The target is tyrosine-protein phosphatase yvh1 isoform X1 from Copidosoma floridanum, possibly just one domain of it, and the binder is a 71-residue minibinder. All structures and outcomes here are computed rather than measured, so any effect on binding is a prediction that may be mistaken.

Target sequence: MHGYVYIHITQIKCKRCRSLLFTEEASPPLDSHGQLIKAGERSTKCNSDVPEECLFLAEENMPDWVQEVVDRENWIKGKLYCPLCHARIGSFDFVSTKKCNCGEYVPPPIRITYSKVDSPHR

Starting binder: NPEEERERDRAFFMNASRMIGRALEERRNMRKVIRVIRRIIPHASPEMQEVMRQMLEEFEEIVERMEAAAQ

Modelled complex:
């Protein structure tokens, strides 16, 4: 770790309007098996070396703006849009039981699409 | 329709159970999980709400004991 140039706080921002969507501290990003993705790292799809297309968030750590949408949609499923510019950011699905490719895990219910955000994980 | 309701109820129960299991294993986020499960319960069928309330009560008792032991 070098004190000359140092980046240690990760903010995830809307790619279109640059508004802050969440921080890794408040809403730690997860892989499809529910494991933490460390800052600056990227995950792969289950049972492959192909980069994952989204990061996942756990229910108990969702951003307030996500929780407002989830409550409005009765905790079923829906799409997530940037609260400022309405660009599509991701989706959620609390009622799916579809397991990942390995057959052992149901991914966390909230998906944030990497191509729609600025994130160090890609 | 009743089949979709049963599928939703099953998912709500499994999601709550998974959150509880993770919180106990990691010994963290317990109160956050309690709050989230409370927010989910009203969206389940009346029958599943009763089941999930009992599950939550049992989890709350475990959390109380763990917090007391840590004092």
């Amino acid at each position: 770790m070098h004190g000359y140039v140092y980046i240690h706080i990760t903010q995830i921002k809307c790619k279109r309007c640059r508004s802050l969507l969440f921080t890794e501290e408040a809403s730690p990003p997860l892989d499809s098996h529910g494991q933490l993705i460390k800052a600056g790292e990227r995950s792969t799809k289950c049972n492959s070396d192909v980069p994952e297309e989204c990061l996942f968030l756990a229910e108990e750590n969702m951003p307030d703006w996500v929780q407002e949408v989830v409550d409005r949609e009765n905790w079923i499923k829906g799409k997530l849009y940037c609260p400022l510019c309405h660009a599509r950011i991701g989706s959620f699905d609390f009622v799916s039981t579809k397991k990942c490719n390995c057959g052992e895990y149901v991914p966390p219910p909230i998906r944030i699409t990497y191509s729609k955000v600025d994130s160090p994980h890609r | 329709n009743p089949e979709e309701e049963r599928e939703r109820d099953r998912a709500f129960f499994m999601n709550a159970s998974r959150m509880i299991g993770r919180a106990l294993e990691e010994r963290r986020n317990m109160r956050k999980v309690i709050r989230v499960i409370r927010r989910i319960i009203p969206h389940a069928s009346p029958e599943m709400q009763e089941v999930m309330r009992q599950m939550l009560e049992e989890f709350e008792e475990i959390v109380e004991r763990m917090e007391a032991a840590a004092q």

Two binder helices rest on a site made mostly of target loops. On helix 1, Arg8, Ala11 and Phe12 surround target Val95, while Arg18 and Arg22 form salt bridges with target Glu59 and Glu60, respectively. On helix 2, Val36, Ile40 and His43 cover target Trp75, Lys32 hydrogen-bonds to target Asn61, and Arg39 pairs with target Asp71. Each mutant changes the binder and is compared with the reference, the best design so far.

## Mutant 1: Phe12Leu

Phe12, on helix 1, lies against target Trp75 and Val95. With leucine there, the design ranks worse. Leu12 still touches Trp75 but no longer Val95, so the smaller side chain probably fills this space less well than a ring.

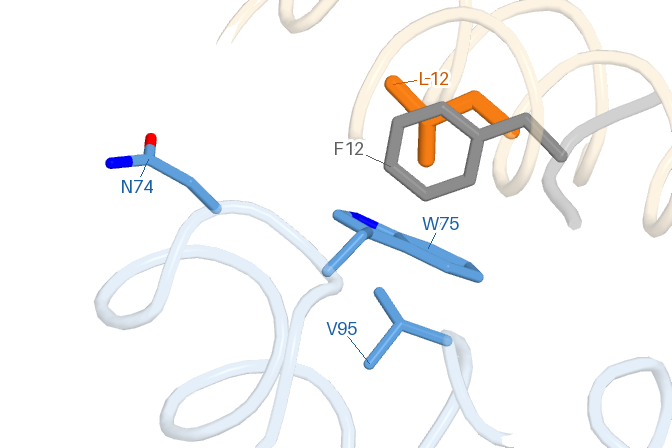
Phe12Leu beside target Asn74, Trp75 and Val95, with the old side chain gray, the new one orange and target residues blue. These views use one predicted model apiece and draw its polar contacts as dashes; only those that persist from model to model count as bonds in the text.

## Mutant 2: Arg18Tyr

Tyrosine replaces the helix 1 arginine that pairs with target Glu59. The modelled interface deteriorates. Tyr18 only grazes target His33, Gly34 and Val106, and binder Arg22 also loses its salt bridge to target Glu60. A neutral ring seems a poor substitute for arginine beside this acidic loop.

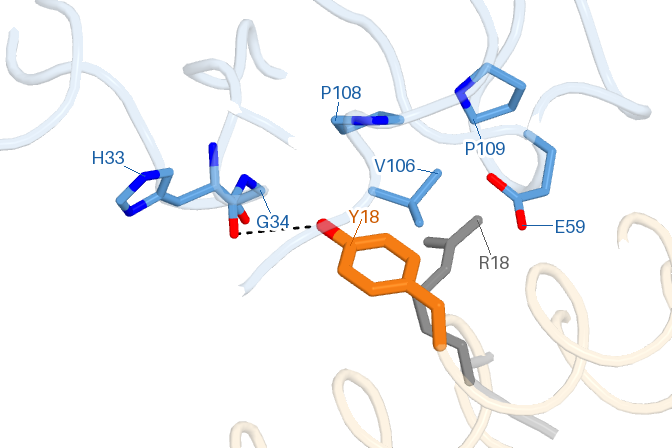
Arg18Tyr with target His33, Gly34, Glu59 and Val106.

## Mutant 3: Met19Leu and Arg22Leu

Both positions face the acidic loop, Met19 resting on target Glu59 and Arg22 pairing with Glu60. The double mutant ranks far worse, and the complex can no longer be modelled with confidence. Removing a charge partner may contribute, but this mutant cannot separate the two mutations.

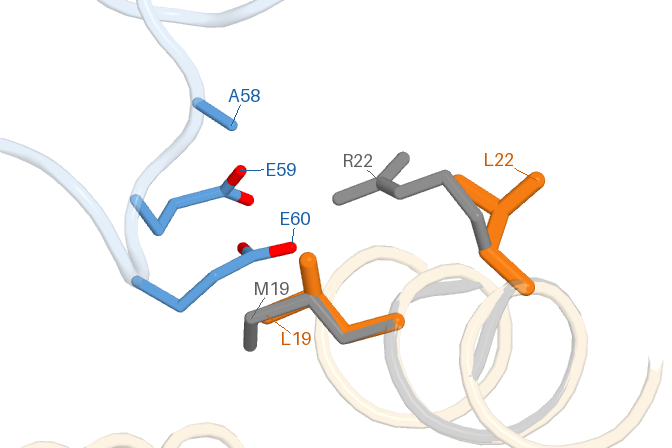
Met19Leu and Arg22Leu, laid onto the earlier design's pose, near target Ala58, Glu59 and Glu60.

## Mutant 4: Arg18His and Arg39Thr

Arg18 pairs with target Glu59, while Arg39, on helix 2, pairs with Asp71 and leans on Gln67. Replacing both gives a design that ranks worse. His18 finds no lasting partner and Thr39 touches target Trp75. Binder Met14 gains contact with target Thr97, apparently too little to offset the lost salt bridges.

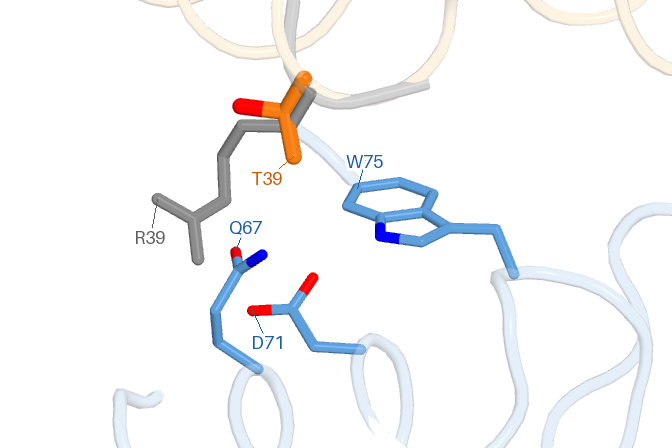
Arg39Thr with target Gln67, Asp71 and Trp75.

## Mutant 5: Ala11Gln and Pro42Lys

Ala11 sits against target Val95, whereas Pro42, on helix 2, has no stable contact with the target. The modelled interface deteriorates sharply, leaving no reliable binding arrangement. Glutamine may be too large for alanine's place, although an effect of replacing the proline cannot be excluded.

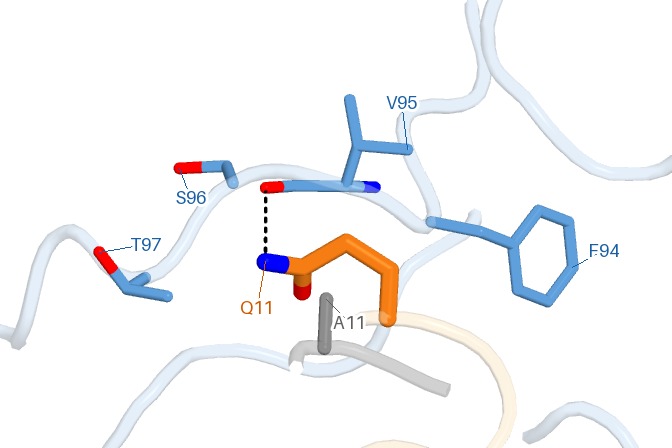
Ala11Gln beside target Phe94, Val95, Ser96 and Thr97.

## Mutant 6: Phe12Ile and Arg39Tyr

Phe12 spans target Trp75 and Val95, and Arg39 meets Gln67 and Asp71. This pair of mutations ranks far worse. The binder's placement is too uncertain to read new contacts from it. Losing the ring at 12, the charge at 39, or both could be responsible.

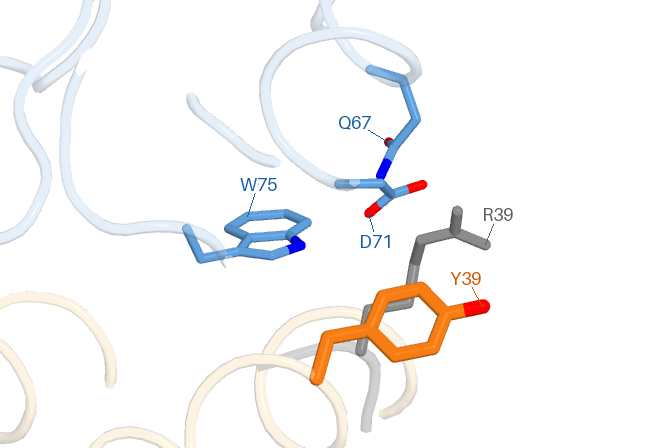
Arg39Tyr with target Gln67, Asp71 and Trp75.

## Mutant 7: Met14Tyr

Met14, on helix 1, only brushes target Thr97. With tyrosine in its place, the modelled interface improves, and this mutant becomes the reference. Tyr14 rests against target Val106. Its broad, rigid ring probably covers a nonpolar surface that methionine leaves unused.

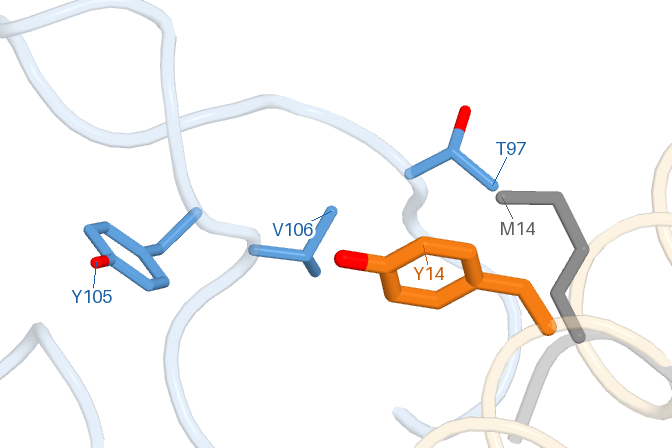
Met14Tyr near target Thr97, Tyr105 and Val106.

## Mutant 8: Phe12His and Asn15His

Phe12 contacts target Trp75 and Val95, and Asn15, a helical turn away, hydrogen-bonds to the backbone of target Phe94. The double histidine mutant ranks better, and both mutations are carried forward.

His12 hydrogen-bonds to the backbone of target Trp75, His15 to target Glu59, and both touch target Phe94. Binder Tyr14 adds contact with target Thr97, and binder Met19 with target Glu60. Rings that can also hydrogen-bond plausibly suit this partly polar surface, though neither histidine can be credited alone.

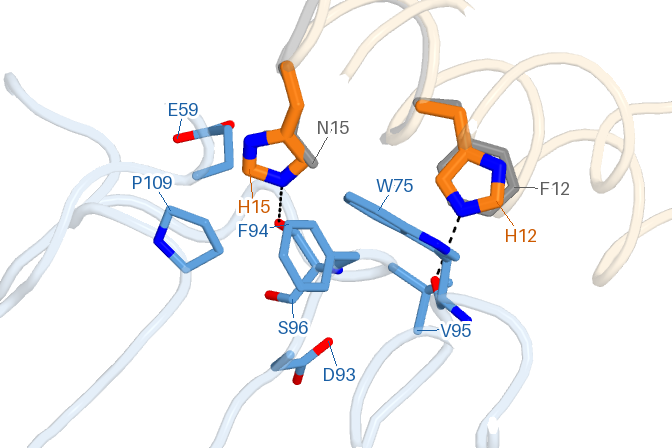
Phe12His and Asn15His among target Glu59, Trp75, Phe94 and Val95.

## Mutant 9: Arg18Lys and Arg28Val

In the current reference, Arg18 hydrogen-bonds to the backbone of target Val106 and Pro107. Arg28, in a binder loop, has no regular partner on the target. The mutant ranks worse.

Lys18 merely skims target Glu59, Val106 and Pro108, and Val28 stays out of contact. Binder His15 and His43 gain hydrogen bonds, to no net benefit. Charge alone seems insufficient at 18, where arginine's branched tip can bridge several acceptors, but the loop mutation may also matter.

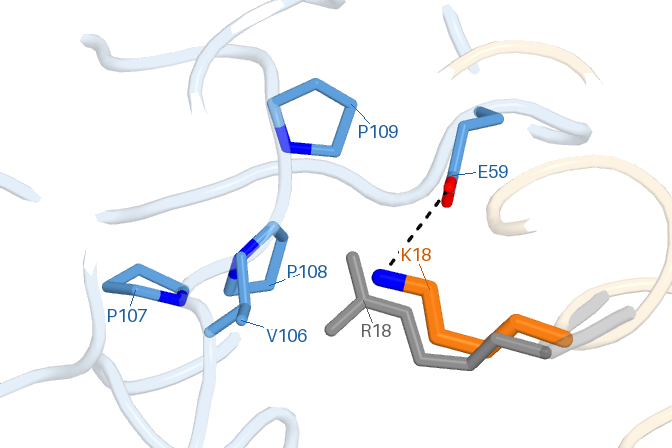
Arg18Lys with target Glu59, Val106, Pro107 and Pro108.

## Mutant 10: Met19Leu

Met19 now lies across both target Glu59 and Glu60. Changing it alone to leucine makes the modelled interface deteriorate greatly. Leu19 reaches only Glu59, and binder Arg18 loses its hydrogen bond to the target Val106 backbone, despite contacts gained on helix 2. Methionine's long, unbranched chain probably follows this loop better, which could also account for much of mutant 3's loss.

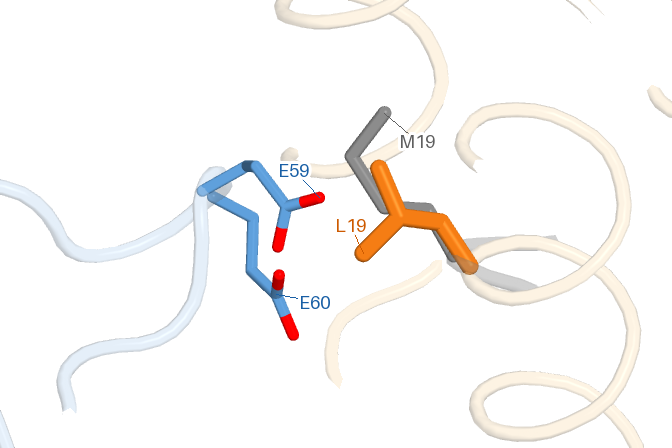
Met19Leu against target Glu59 and Glu60.

## Mutant 11: His12Tyr and Lys32Tyr

His12 bonds to the target Trp75 backbone and touches Phe94, while Lys32, on helix 2, hydrogen-bonds to target Asn61. With tyrosine at both, the ranking is essentially unchanged, and the reference stays.

Tyr12 keeps the backbone bond and contacts target Trp75 and Val95. Tyr32 rests on target Glu60 and hydrogen-bonds to Gln67. Binder His15 gains contacts while Tyr14, Val36 and Arg39 lose some. Both tyrosines may be tolerable, or their effects may cancel.

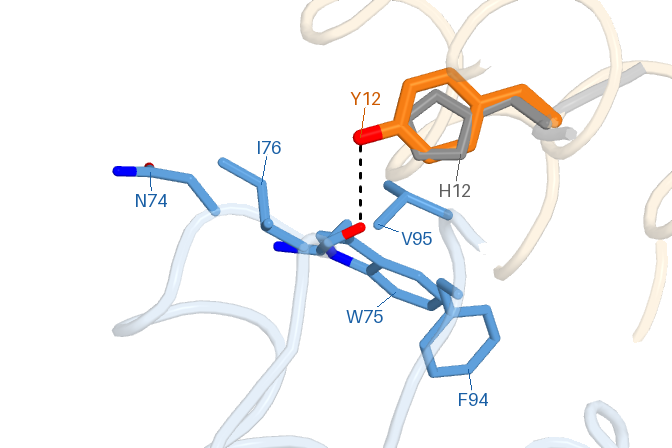
His12Tyr with target Trp75, Phe94 and Val95.

## Mutant 12: His43Tyr

His43, on helix 2, sits against target Asn74 and Trp75. Tyrosine here ranks worse. It touches the same residues, so the contacts do not explain the decline.

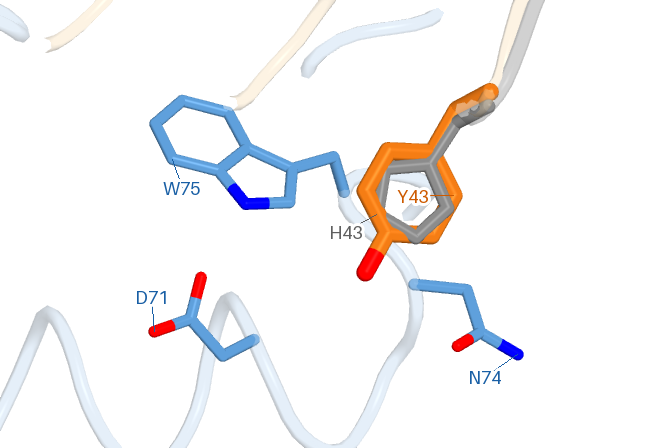
His43Tyr near target Asp71, Asn74 and Trp75.

## Mutant 13: Lys32Met

Methionine replaces the lysine that hydrogen-bonds to target Asn61. The result ranks far worse. Met32 lies on target Glu60 without forming a hydrogen bond. Since the uncharged Tyr32 finds a polar partner in mutant 11 with no overall loss, a hydrogen-bonding tip may matter more here than charge itself.

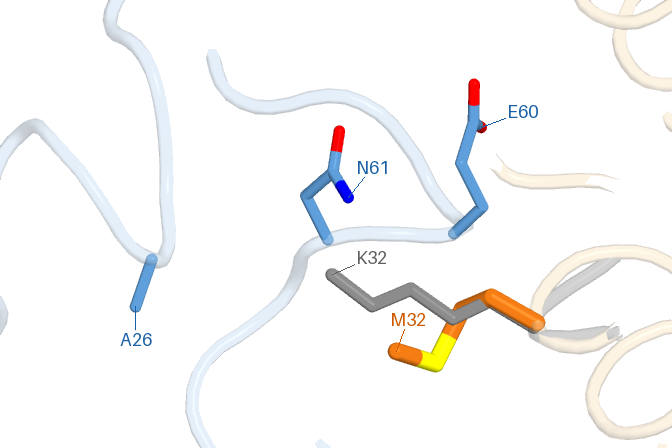
Lys32Met with target Ala26, Glu60 and Asn61.

## Mutant 14: Glu25Arg and His43Arg

Glu25, on helix 1, makes no persistent target contact, and His43 touches target Asn74 and Trp75. The modelled interface improves, so the reference takes on both arginines.

Arg43 keeps those contacts and adds a salt bridge and a backbone hydrogen bond to target Asp71. Binder His15 also settles against target Glu59 and Pro109, and binder Lys32 against target Glu60. Arg43's reach and charge are the likeliest explanation. Arg25 has no steady partner, but its charge reversal could help at a distance from this acidic site.

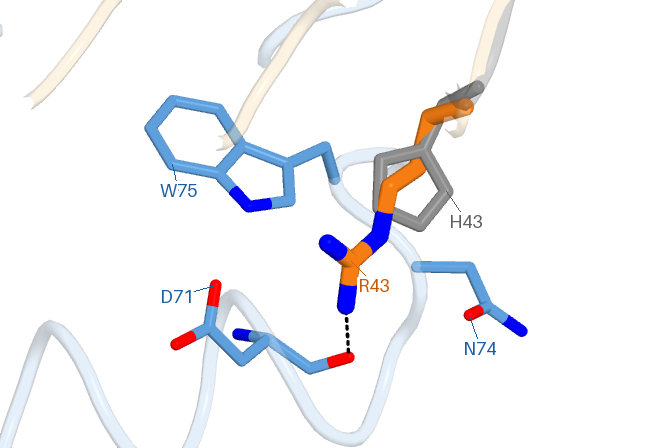
His43Arg with target Asp71, Asn74 and Trp75.

## Mutant 15: Arg8Ile and Pro42Lys

Arg8, early in helix 1, lies along target Ile76 and Val95, while Pro42 has no settled contact. Together the mutations rank worse. Ile8 touches the same residues, Lys42 remains without a partner, and binder His15 gains a bond to the target Phe94 backbone. These contacts leave the loss unexplained.

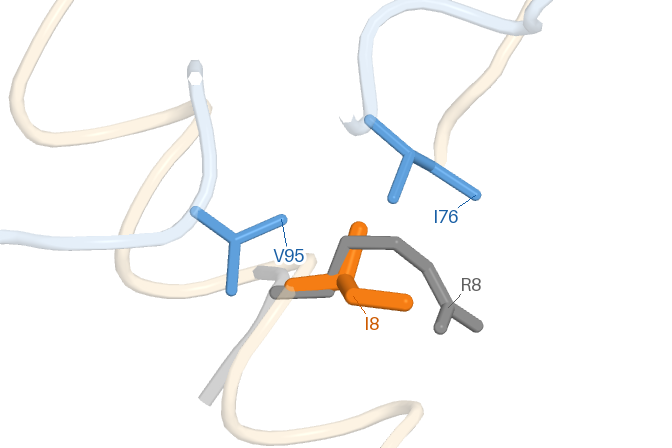
Arg8Ile against target Ile76 and Val95.

## Mutant 16: Arg18Gln and Ile40Met

Arg18 now combines a salt bridge to target Glu59 with hydrogen bonds to the Val106 and Pro107 backbone. Ile40, on helix 2, rests on target Trp75. The modelled interface deteriorates severely.

Met40 still meets Trp75, but Gln18 holds no contact, and binder His15 loses its packing against target Glu59 and Pro109. The collapse of the network around Arg18 is the probable cause, consistent with the other replacements there, though Met40 may contribute.

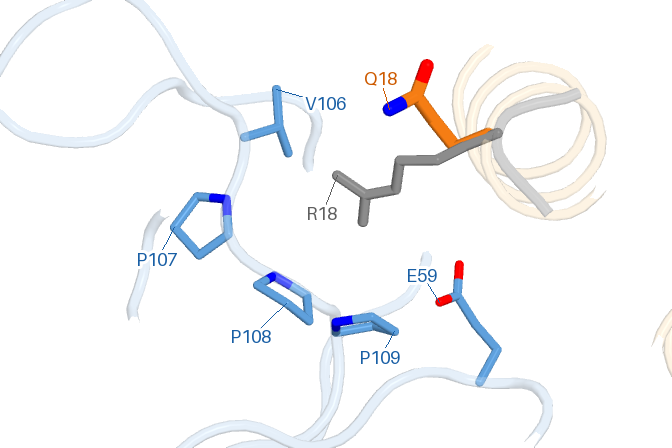
Arg18Gln with target Glu59, Val106, Pro107 and Pro109.

## Mutant 17: Ala11Gly and Tyr14Leu

Ala11 contacts target Val95, and Tyr14 covers Thr97 and Val106. Shrinking both side chains yields a design that ranks far worse. Gly11 hardly meets the target, and Leu14 retains only Val106. Binder Asn29 takes over from Lys32 in packing against target Glu60. Reduced coverage is a likely reason, and glycine may also loosen the helix.

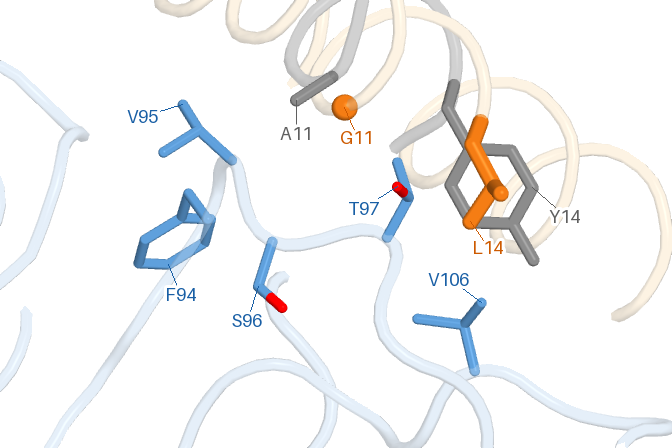
Ala11Gly and Tyr14Leu near target Val95, Thr97 and Val106.

## Mutant 18: Arg8Phe and Ala11Gln

Arg8 and Ala11 both touch target Val95, with Arg8 also on Ile76. The modelled interface is much worse with this pair. Phe8 keeps arginine's contacts, and Gln11 reaches target Val95 and Thr97. Binder His15 gains a backbone bond to target Phe94, but binder Tyr14 loses target Thr97. Glutamine may crowd the tyrosine, although its effect is not separated from that of Phe8.

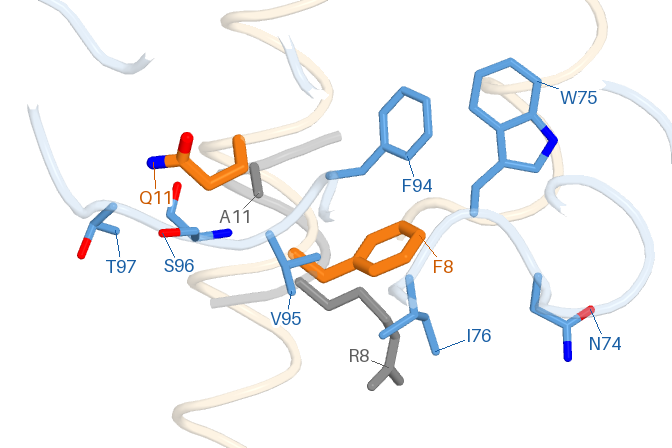
Arg8Phe and Ala11Gln with target Ile76, Val95 and Thr97.

## The final design and what the target wants

The best design is mutant 14, carrying Phe12His, Met14Tyr, Asn15His, Glu25Arg and His43Arg. It ranks far better than the start, and its interface is predicted with confidence.

Final binder: NPEEERERDRAHFYHASRMIGRALRERRNMRKVIRVIRRIIPRASPEMQEVMRQMLEEFEEIVERMEAAAQ

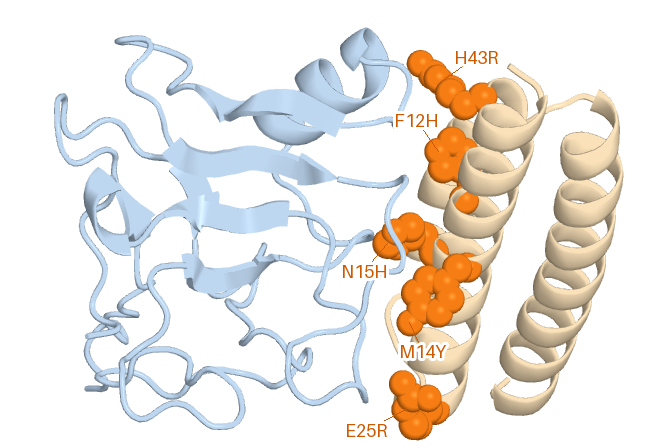
The whole final complex, with the target pale blue, the binder pale orange and the side chains that differ from the start as orange spheres.

The predictions favor a binder that meets the target's acidic residues with arginines: Arg18 and Arg22 at target Glu59 and Glu60, and Arg39 and Arg43 at target Asp71. Arg18 also ties in the target backbone at Val106 and Pro107, and every mutant replacing it ranks lower. Along the acidic loop, they favor flexible methionine at binder position 19 and a hydrogen-bonding side chain at 32.

On helix 1, polar rings are preferred: tyrosine at 14 over target Thr97 and Val106, and histidines at 12 and 15, bonding to the target Trp75 backbone and Glu59. Binder Val36 and Ile40 supply nonpolar cover for target Trp75. Arg8 and the small Ala11 are best kept beside target Val95, though they are tested only in paired mutations.

The predictions argue against leucine at 12 or 19, methionine at 32, tyrosine at 18 or 43 and, less certainly, glutamine or glycine at 11. Above all, they discourage trading a salt bridge or hydrogen bond for nonpolar contact alone.